Engineer: What is the target, and where does the binder sit?

Analyst: It is an arsenate reductase from an unclassified Psychromonas, possibly just one domain of the protein. The site is mostly helical, mixing nonpolar side chains with charged and polar ones. All structures and binding outcomes here are computational estimates, and none has been measured.

Engineer: The target sequence is: MSRSSSLNVLFLCTGNSCRSQMAEGFANELKIPNVNFFSAGTEPQELNEIAVSVMQEVEIDISKHRSKTPLELGDIKFDFVFTVCDSANKACPAYFNDSTVICHLFDDPPFMAKGLNDTQDIMNCYRYVRDEIGVWIVALSNSILSENQRVLSQS

The starting binder, a nanobody numbered sequentially along its chain, is: QVQLQESGGGLVQAGDSLRLSCAASGRTDDIDVMGWFRQAPGKEREFVAASVFVAYYADSVKGRFTISRNNAKNTVYLQMNSLKPEDTAVYYCVADPPSLDFSIYRPEDYAYWGQGTQVTVSS

Modelled complex:
């Protein structure tokens, strides 16, 4: 890279209220040197309080996270963009032409919870998707760490 | 290379509890997932539980089995309560440094396997 040797990774969904926020939360918890993690939404919505609650159950605090567009992140050049919902994948702007864009879809917890009345049944929809994202973030970190080491050794 | 050693299997009665242990040795700094599969005679290997950021369980064992991990000892434990005859199987410890296509539920995605420990639950 012409700048620092850091990698910039974006998790993109539509609302940036749940799935992409959980992904950012897990990724930041790994504390990988020289990799910066971000999240954004194409149509930002208020941070989902149930998502905050289920992440707190695994001792990751995302309560201070903000939903935002990619443009609000500023002039950041992303090496990887992961579209984590179908709408974000279809709406991914040409803005990311120089990024490696990878689709990895997760079920939508608010949609899964639609029509449920019991609090625990509702939370279980979010826990299920949280847990899928957590495993995926560990797998992603192994790939990013290998790529980061390869890029650094080539420079 | 990682080597996995299970212990704690045995013969118990239905309703009893049993605790399995699995100690990892070798290059354990590269292990992010540890877990358990089981195989009953004549059946395919079946996911039981895995430990990552959180614990994952097969539906058939939720509420009865608890996975826990001691990273200082590179050891994973499976506490099995309220055992049933259908829990009878060889239990295998598994571990992996996951790649992007990794699934916790697929036995073929795990690079490291223990020798197995027999659990037998009689009526």
């Amino acid at each position: 890279m012409s700048r620092s040797s850091s990698l910039n990774v974006l998790f993109l969904c539509t609302g940036n209220s749940c799935r992409s926020q959980m992904a950012e939360g897990f990724a930041n918890e790994l504390k990988i040197p020289n990799v910066n993690f971000f999240s954004a939404g194409t149509e930002p919505q208020e941070l989902n309080e149930i998502a905050v609650s289920v992440m707190q159950e695994v001792e990751i605090d995302i309560s201070k996270h903000r939903s935002k567009t990619p443009l609000e992140l500023g002039d950041i050049k992303f090496d990887f963009v992961f579209t984590v919902c179908d709408s974000a994948n279809k709406a991914c702007p040409a803005y990311f032409n120089d990024s490696t864009v990878i689709c990895h879809l997760f079920d939508d917890p608010p949609f899964m919870a639609k029509g449920l009345n019991d609090t625990q049944d509702i939370m279980n929809c979010y826990r299920y998707v949280r847990d899928e994202i957590g495993v995926w973030i560990v797998a992603l970190s192994n790939s990013i760490l290998s790529e980061n080491q390869r890029v650094l050794s080539q420079s | 290379q990682v080597q996995l050693q299970e212990s704690g299997g045995g013969l118990v009665q239905a309703g009893d509890s049993l605790r399995l242990s699995c100690a990892a040795s070798g290059r354990t700094d590269d292990i992010d997932v540890m877990g358990w599969f089981r195989q009953a005679p004549g059946k395919e290997r079946e996911f039981v539980a895995a430990s990552v950021f959180v614990a994952y369980y097969a539906d058939s064992v939720k509420g009865r089995f608890t996975i826990s991990r001691n990273n200082a000892k590179n050891t994973v434990y499976l506490q099995m309560n309220s055992l049933k005859p259908e829990d009878t199987a060889v239990y295998y410890c598994v571990a992996d440094p996951p790649s992007l296509d990794f699934s916790i539920y697929r036995p073929e995605d795990y690079a490291y396997w223990g020798q197995g420990t027999q659990v037998t639950v009689s009526s």

What does F102Y do?

Analyst: It lowers predicted affinity. Binder Phe102, in CDR3, rests against target Val135, while the tyrosine version has no reliable pose. The added hydroxyl may be unwelcome beside a nonpolar surface.

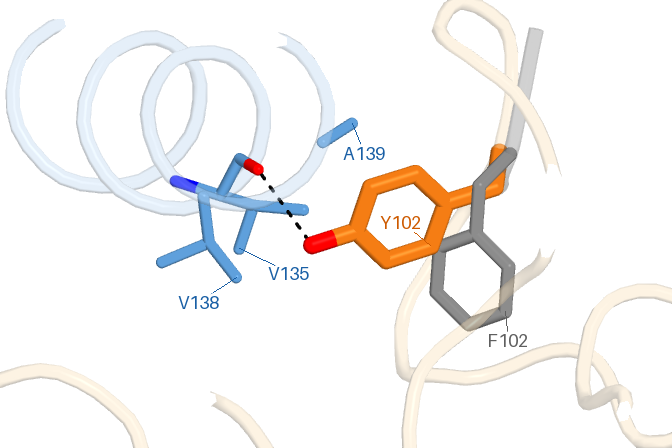
F102Y near target Val135, Val138 and Ala139, with the old side chain gray, the new one orange and target residues blue. The close-ups each come from a single predicted structure, whose polar contacts are dashed; some don't hold up in repeat predictions, and the text doesn't count them.

Engineer: How about F53L, in CDR2?

Analyst: That candidate is a better predicted binder and becomes the best design so far. Binder Phe53 touches target Phe26, Glu29, Leu30, Gly134 and Val138. Leucine keeps only Phe26, but binder Tyr105 gains a hydrogen bond to target Asp131. Perhaps the smaller side chain lets the loops settle differently.

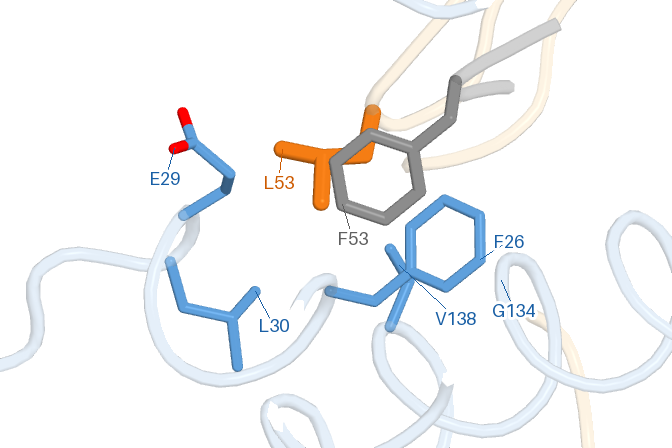
F53L with target Phe26, Glu29, Leu30, Gly134 and Val138.

Engineer: With Leu53 in place, what about Y56W?

Analyst: Predicted affinity is much lower. Binder Tyr56, in CDR2, lies against target Asp131 and Val135. Tryptophan yields no dependable pose, possibly because its larger ring does not fit there.

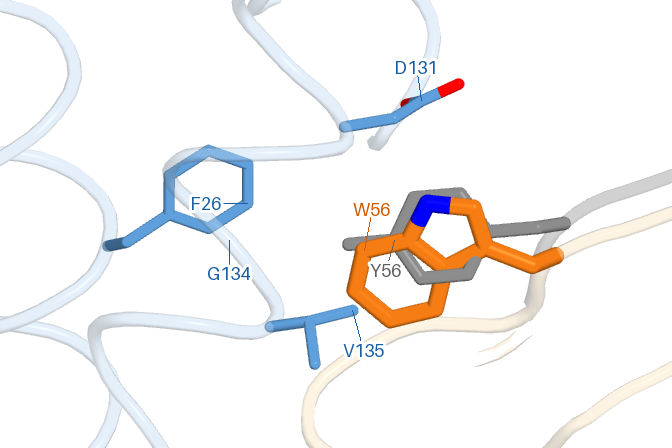
Y56W with target Phe26, Asp131, Gly134 and Val135.

Engineer: And D32K+Y56F?

Analyst: The pair is predicted to destabilize the complex greatly. Binder Asp32, in CDR1, contacts target Val138 and hydrogen bonds to Asn142. This candidate reverses that residue's charge and removes the Tyr56 hydroxyl. Its placement is uncertain, and it cannot separate the two effects.

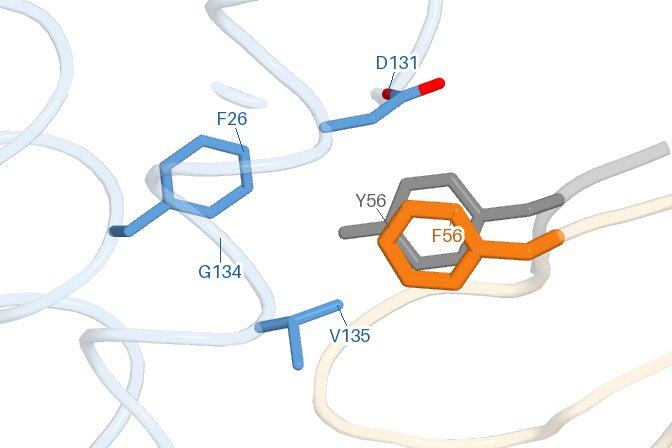
Y56F with target Phe26, Asp131, Gly134 and Val135.

Engineer: What if position 32 stays acidic, with D32E?

Analyst: Predicted affinity is about the same, so Asp32 stays. The longer glutamate touches target Val138 and Asn142 but loses the hydrogen bond.

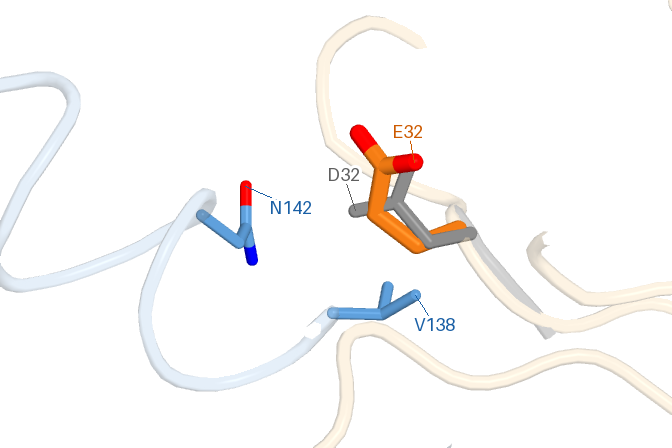
D32E with target Val138 and Asn142.

Engineer: And a nonpolar residue there, D32L?

Analyst: It is a comparable predicted binder and is not kept. Leucine retains only the contact with target Val138, which suggests that neither the negative charge nor the bond to Asn142 is essential.

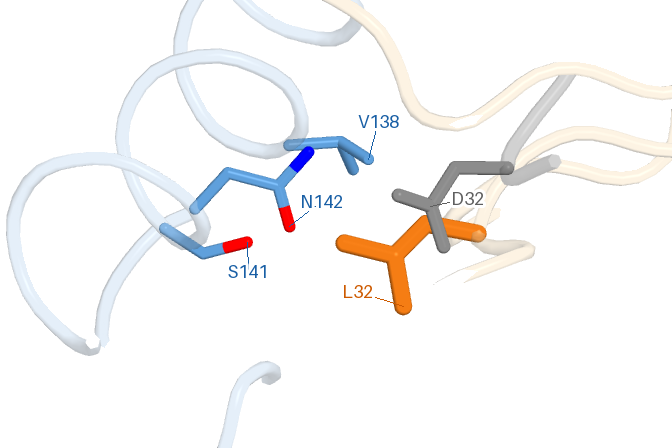
D32L with target Val138, Ser141 and Asn142.

Engineer: How does V52P fare?

Analyst: It is a far poorer predicted binder. Binder Val52, in CDR2, nestles against target Val135 and Val138, and no convincing pose emerges with proline. Proline restricts the backbone and lacks an amide hydrogen, so it may distort the loop as well as disturb that packing.

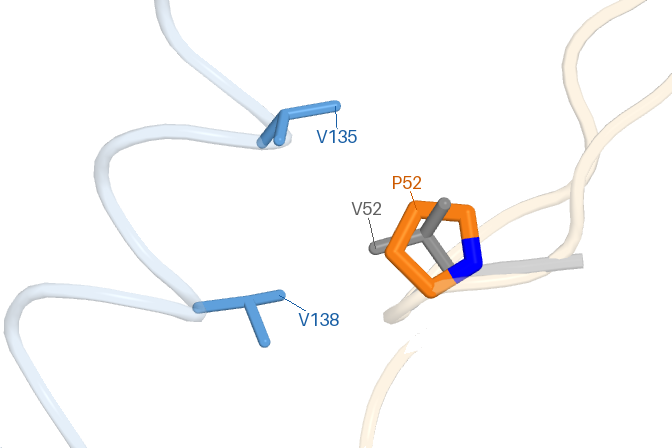
V52P with target Val135 and Val138.

Engineer: What does Y56F do alone?

Analyst: It lowers predicted affinity, though less than D32K+Y56F, implying that Lys32 adds a cost in that pair. Phenylalanine keeps the ring that meets target Asp131 and Val135, yet the pose becomes uncertain. The hydroxyl seems to matter, although Tyr56 shows no hydrogen bond to the target that would explain why.

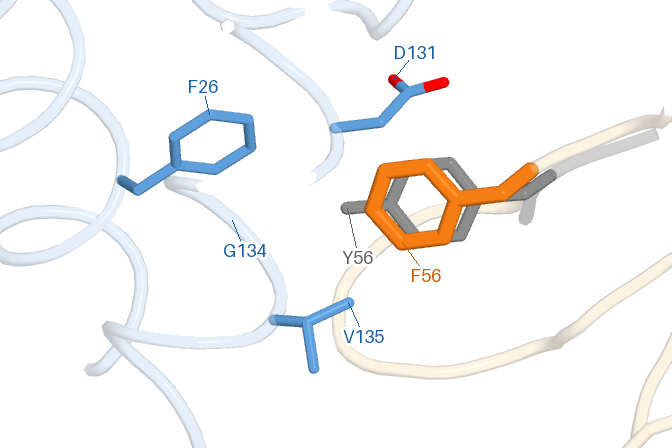
Y56F with target Phe26, Asp131, Gly134 and Val135.

Engineer: And Y56R?

Analyst: That is predicted to destabilize the complex severely. Arginine could in principle pair with target Asp131, but no reliable pose replaces the tyrosine's contacts. With all three substitutions faring worse, the position appears to need tyrosine's particular shape and polarity.

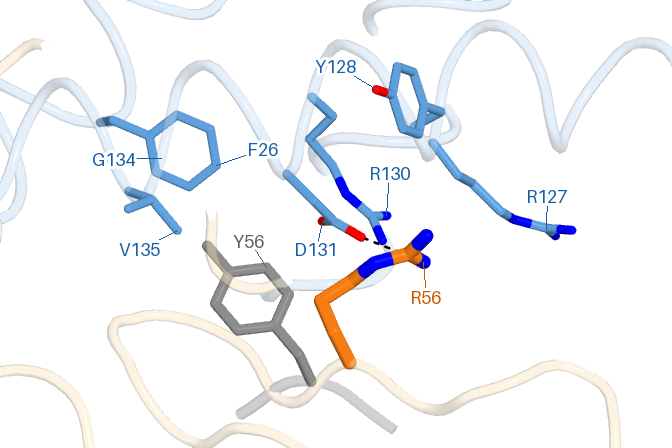
Y56R with target Phe26, Arg127, Tyr128, Arg130, Asp131, Gly134 and Val135.

Engineer: What about V52T+L100M?

Analyst: This is a poorer predicted binder, with no trustworthy pose. In the best design so far, CDR3 Leu100 sits against target Trp136, Ala139 and Leu140, and its backbone hydrogen bonds to target His104. Methionine is longer and more flexible, while threonine brings a hydroxyl to the nonpolar contact with target Val135 and Val138. Either could be responsible.

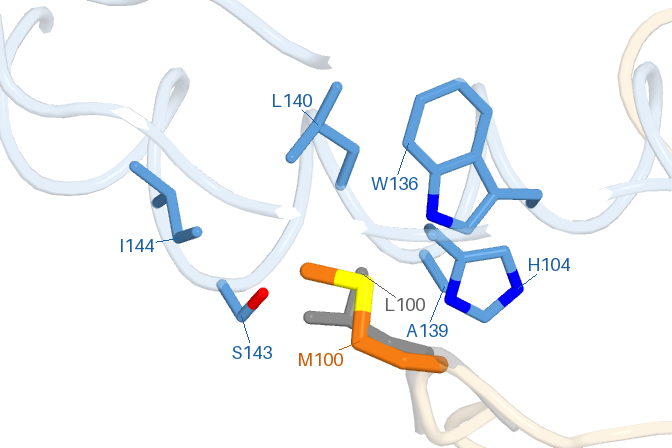
L100M with target His104, Trp136, Ala139, Leu140, Ser143 and Ile144.

Engineer: What happens with D59Q?

Analyst: Predicted affinity is higher, and the mutation joins F53L in the best design so far. Binder Asp59, in CDR2, has no consistent target contact, whereas glutamine reaches Arg127. Binder Lys62 also gains a salt bridge to target Glu57, and binder Tyr105 now lies against Asp131. Extra reach and the loss of a negative charge may both help this edge approach the target.

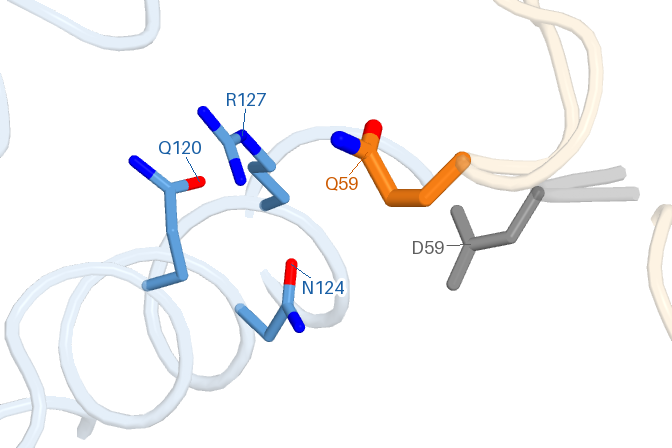
D59Q with target Gln120, Asn124 and Arg127.

Engineer: How does D32E behave on that background?

Analyst: Predicted affinity is essentially unchanged, so it is not adopted. Glutamate now preserves the hydrogen bond to target Asn142 and touches both that residue and Val138, without evident benefit.

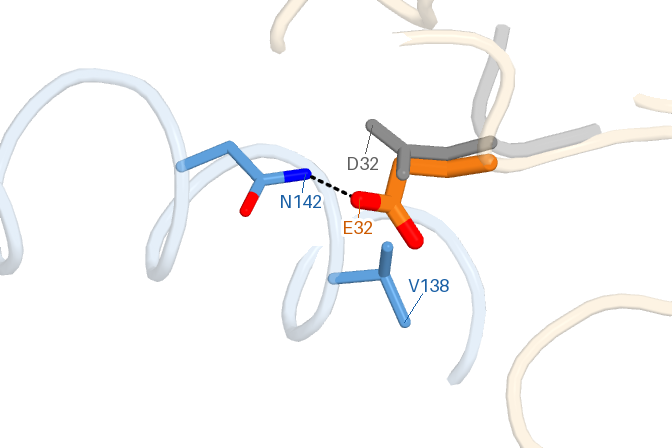
D32E with target Val138 and Asn142.

Engineer: And L100I+F102R?

Analyst: The candidate is a much poorer predicted binder and cannot be placed with confidence. Isoleucine shifts the branching of the side chain that meets target Trp136, Ala139 and Leu140. Arginine puts a charge where Phe102 covers target Val135. Both could disrupt nonpolar packing, but their shares are unknown.

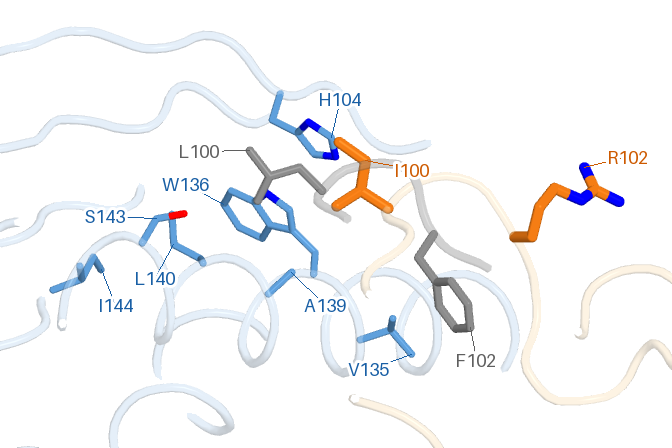
L100I+F102R with target His104, Val135, Trp136, Ala139, Leu140, Ser143 and Ile144.

Engineer: What about D30G+I104L?

Analyst: Together they are predicted to stabilize the complex greatly, and both enter the best design so far. In CDR3, binder Ile104 touches target Asp131 at this stage, while leucine meets Val135, a more natural partner for a hydrocarbon side chain. Binder position 30, in CDR1, has no lasting contact before or after, though glycine removes a charge and may loosen the loop. Neither mutation appears alone, so the gain belongs to the pair.

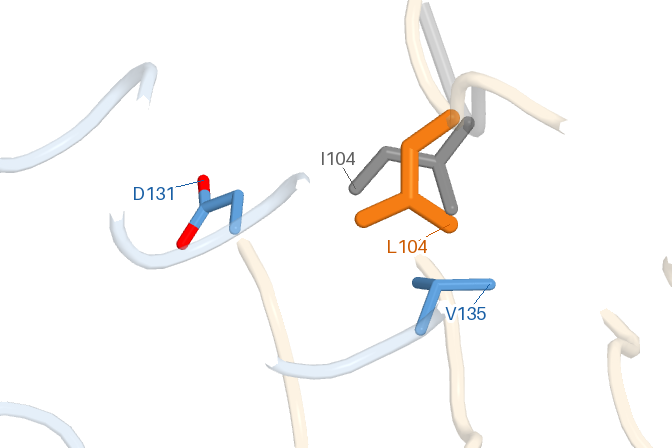
I104L with target Asp131 and Val135.

Engineer: With those two added, what does D32E do?

Analyst: It is again an equivalent predicted binder, and Asp32 remains. Glutamate touches target Val138 and Asn142 and keeps the hydrogen bond to Asn142, so the extra length seems merely tolerated.

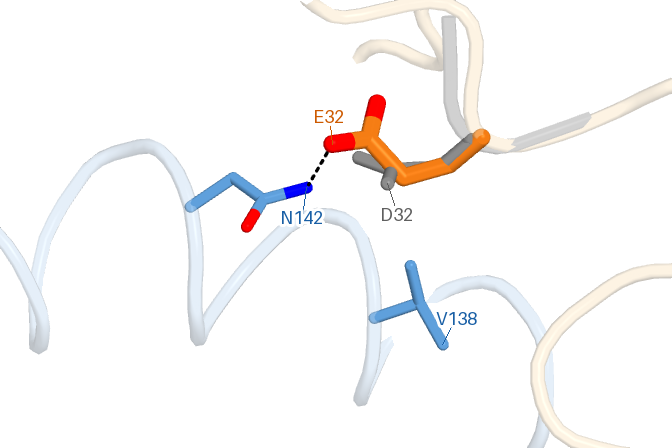
D32E with target Val138 and Asn142.

Engineer: And L100Q?

Analyst: Predicted affinity is lower. Glutamine touches target Trp136 and hydrogen bonds to it, but gives up Leu100's contacts with Ala139 and Leu140 and the backbone bond to target His104. The new polar interaction apparently cannot make up for leucine's fit in this nonpolar patch.

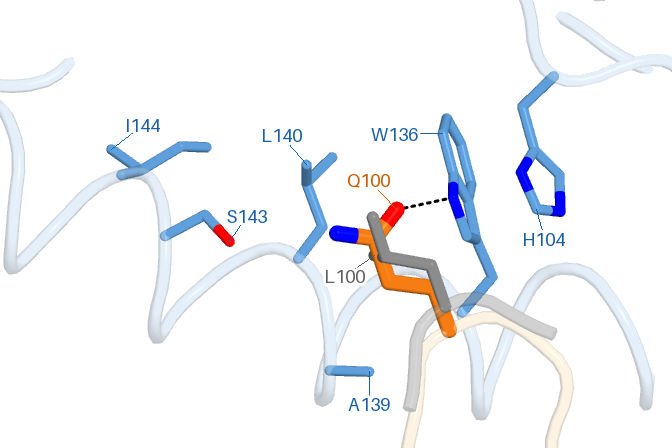
L100Q with target His104, Trp136, Ala139, Leu140, Ser143 and Ile144.

Engineer: Which design is best overall?

Analyst: It is D30G+F53L+D59Q+I104L, a far better predicted binder than the start, with a confidently modelled interface. Its sequence is: QVQLQESGGGLVQAGDSLRLSCAASGRTDGIDVMGWFRQAPGKEREFVAASVLVAYYAQSVKGRFTISRNNAKNTVYLQMNSLKPEDTAVYYCVADPPSLDFSLYRPEDYAYWGQGTQVTVSS

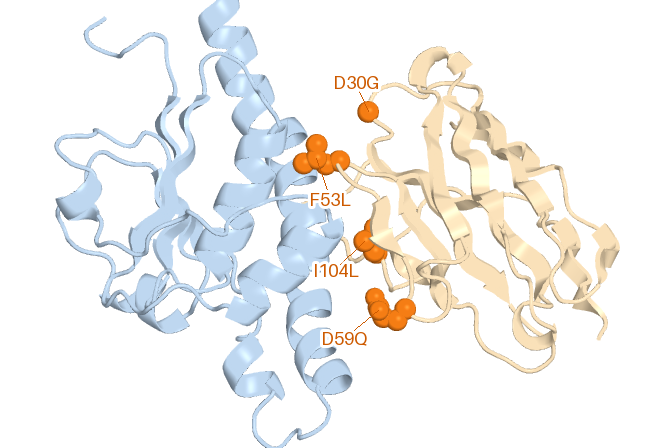
The whole final complex, with the target pale blue, the binder pale orange and side chains that differ from the start as orange spheres.

Engineer: So what does this target want from a binder?

Analyst: The predictions favor nonpolar side chains over its hydrophobic helical surface. Binder Pro98, Phe102 and Leu104 gather at target Val135, with Leu104 supported only alongside Gly30. Binder Val52 covers Val138, Val54 meets Val58, and Leu100 fits against Trp136, Ala139 and Leu140. At binder position 53, leucine is preferred to phenylalanine and ends up against target Phe26, Glu29 and Leu30.

Around that core, they favor uncharged polar groups: binder Tyr56 and Tyr105 at target Asp131, and Gln59 at Arg127. Binder Ser103 also hydrogen bonds to Glu132, though neither it nor Tyr105 is varied. Binder position 32 accepts aspartate, glutamate or leucine.

The predictions argue against replacing Tyr56, putting proline at 52, or adding polarity at 100 or 102, and probably against lysine at 32. Extra contacts or a new hydrogen bond do not by themselves mean higher predicted affinity.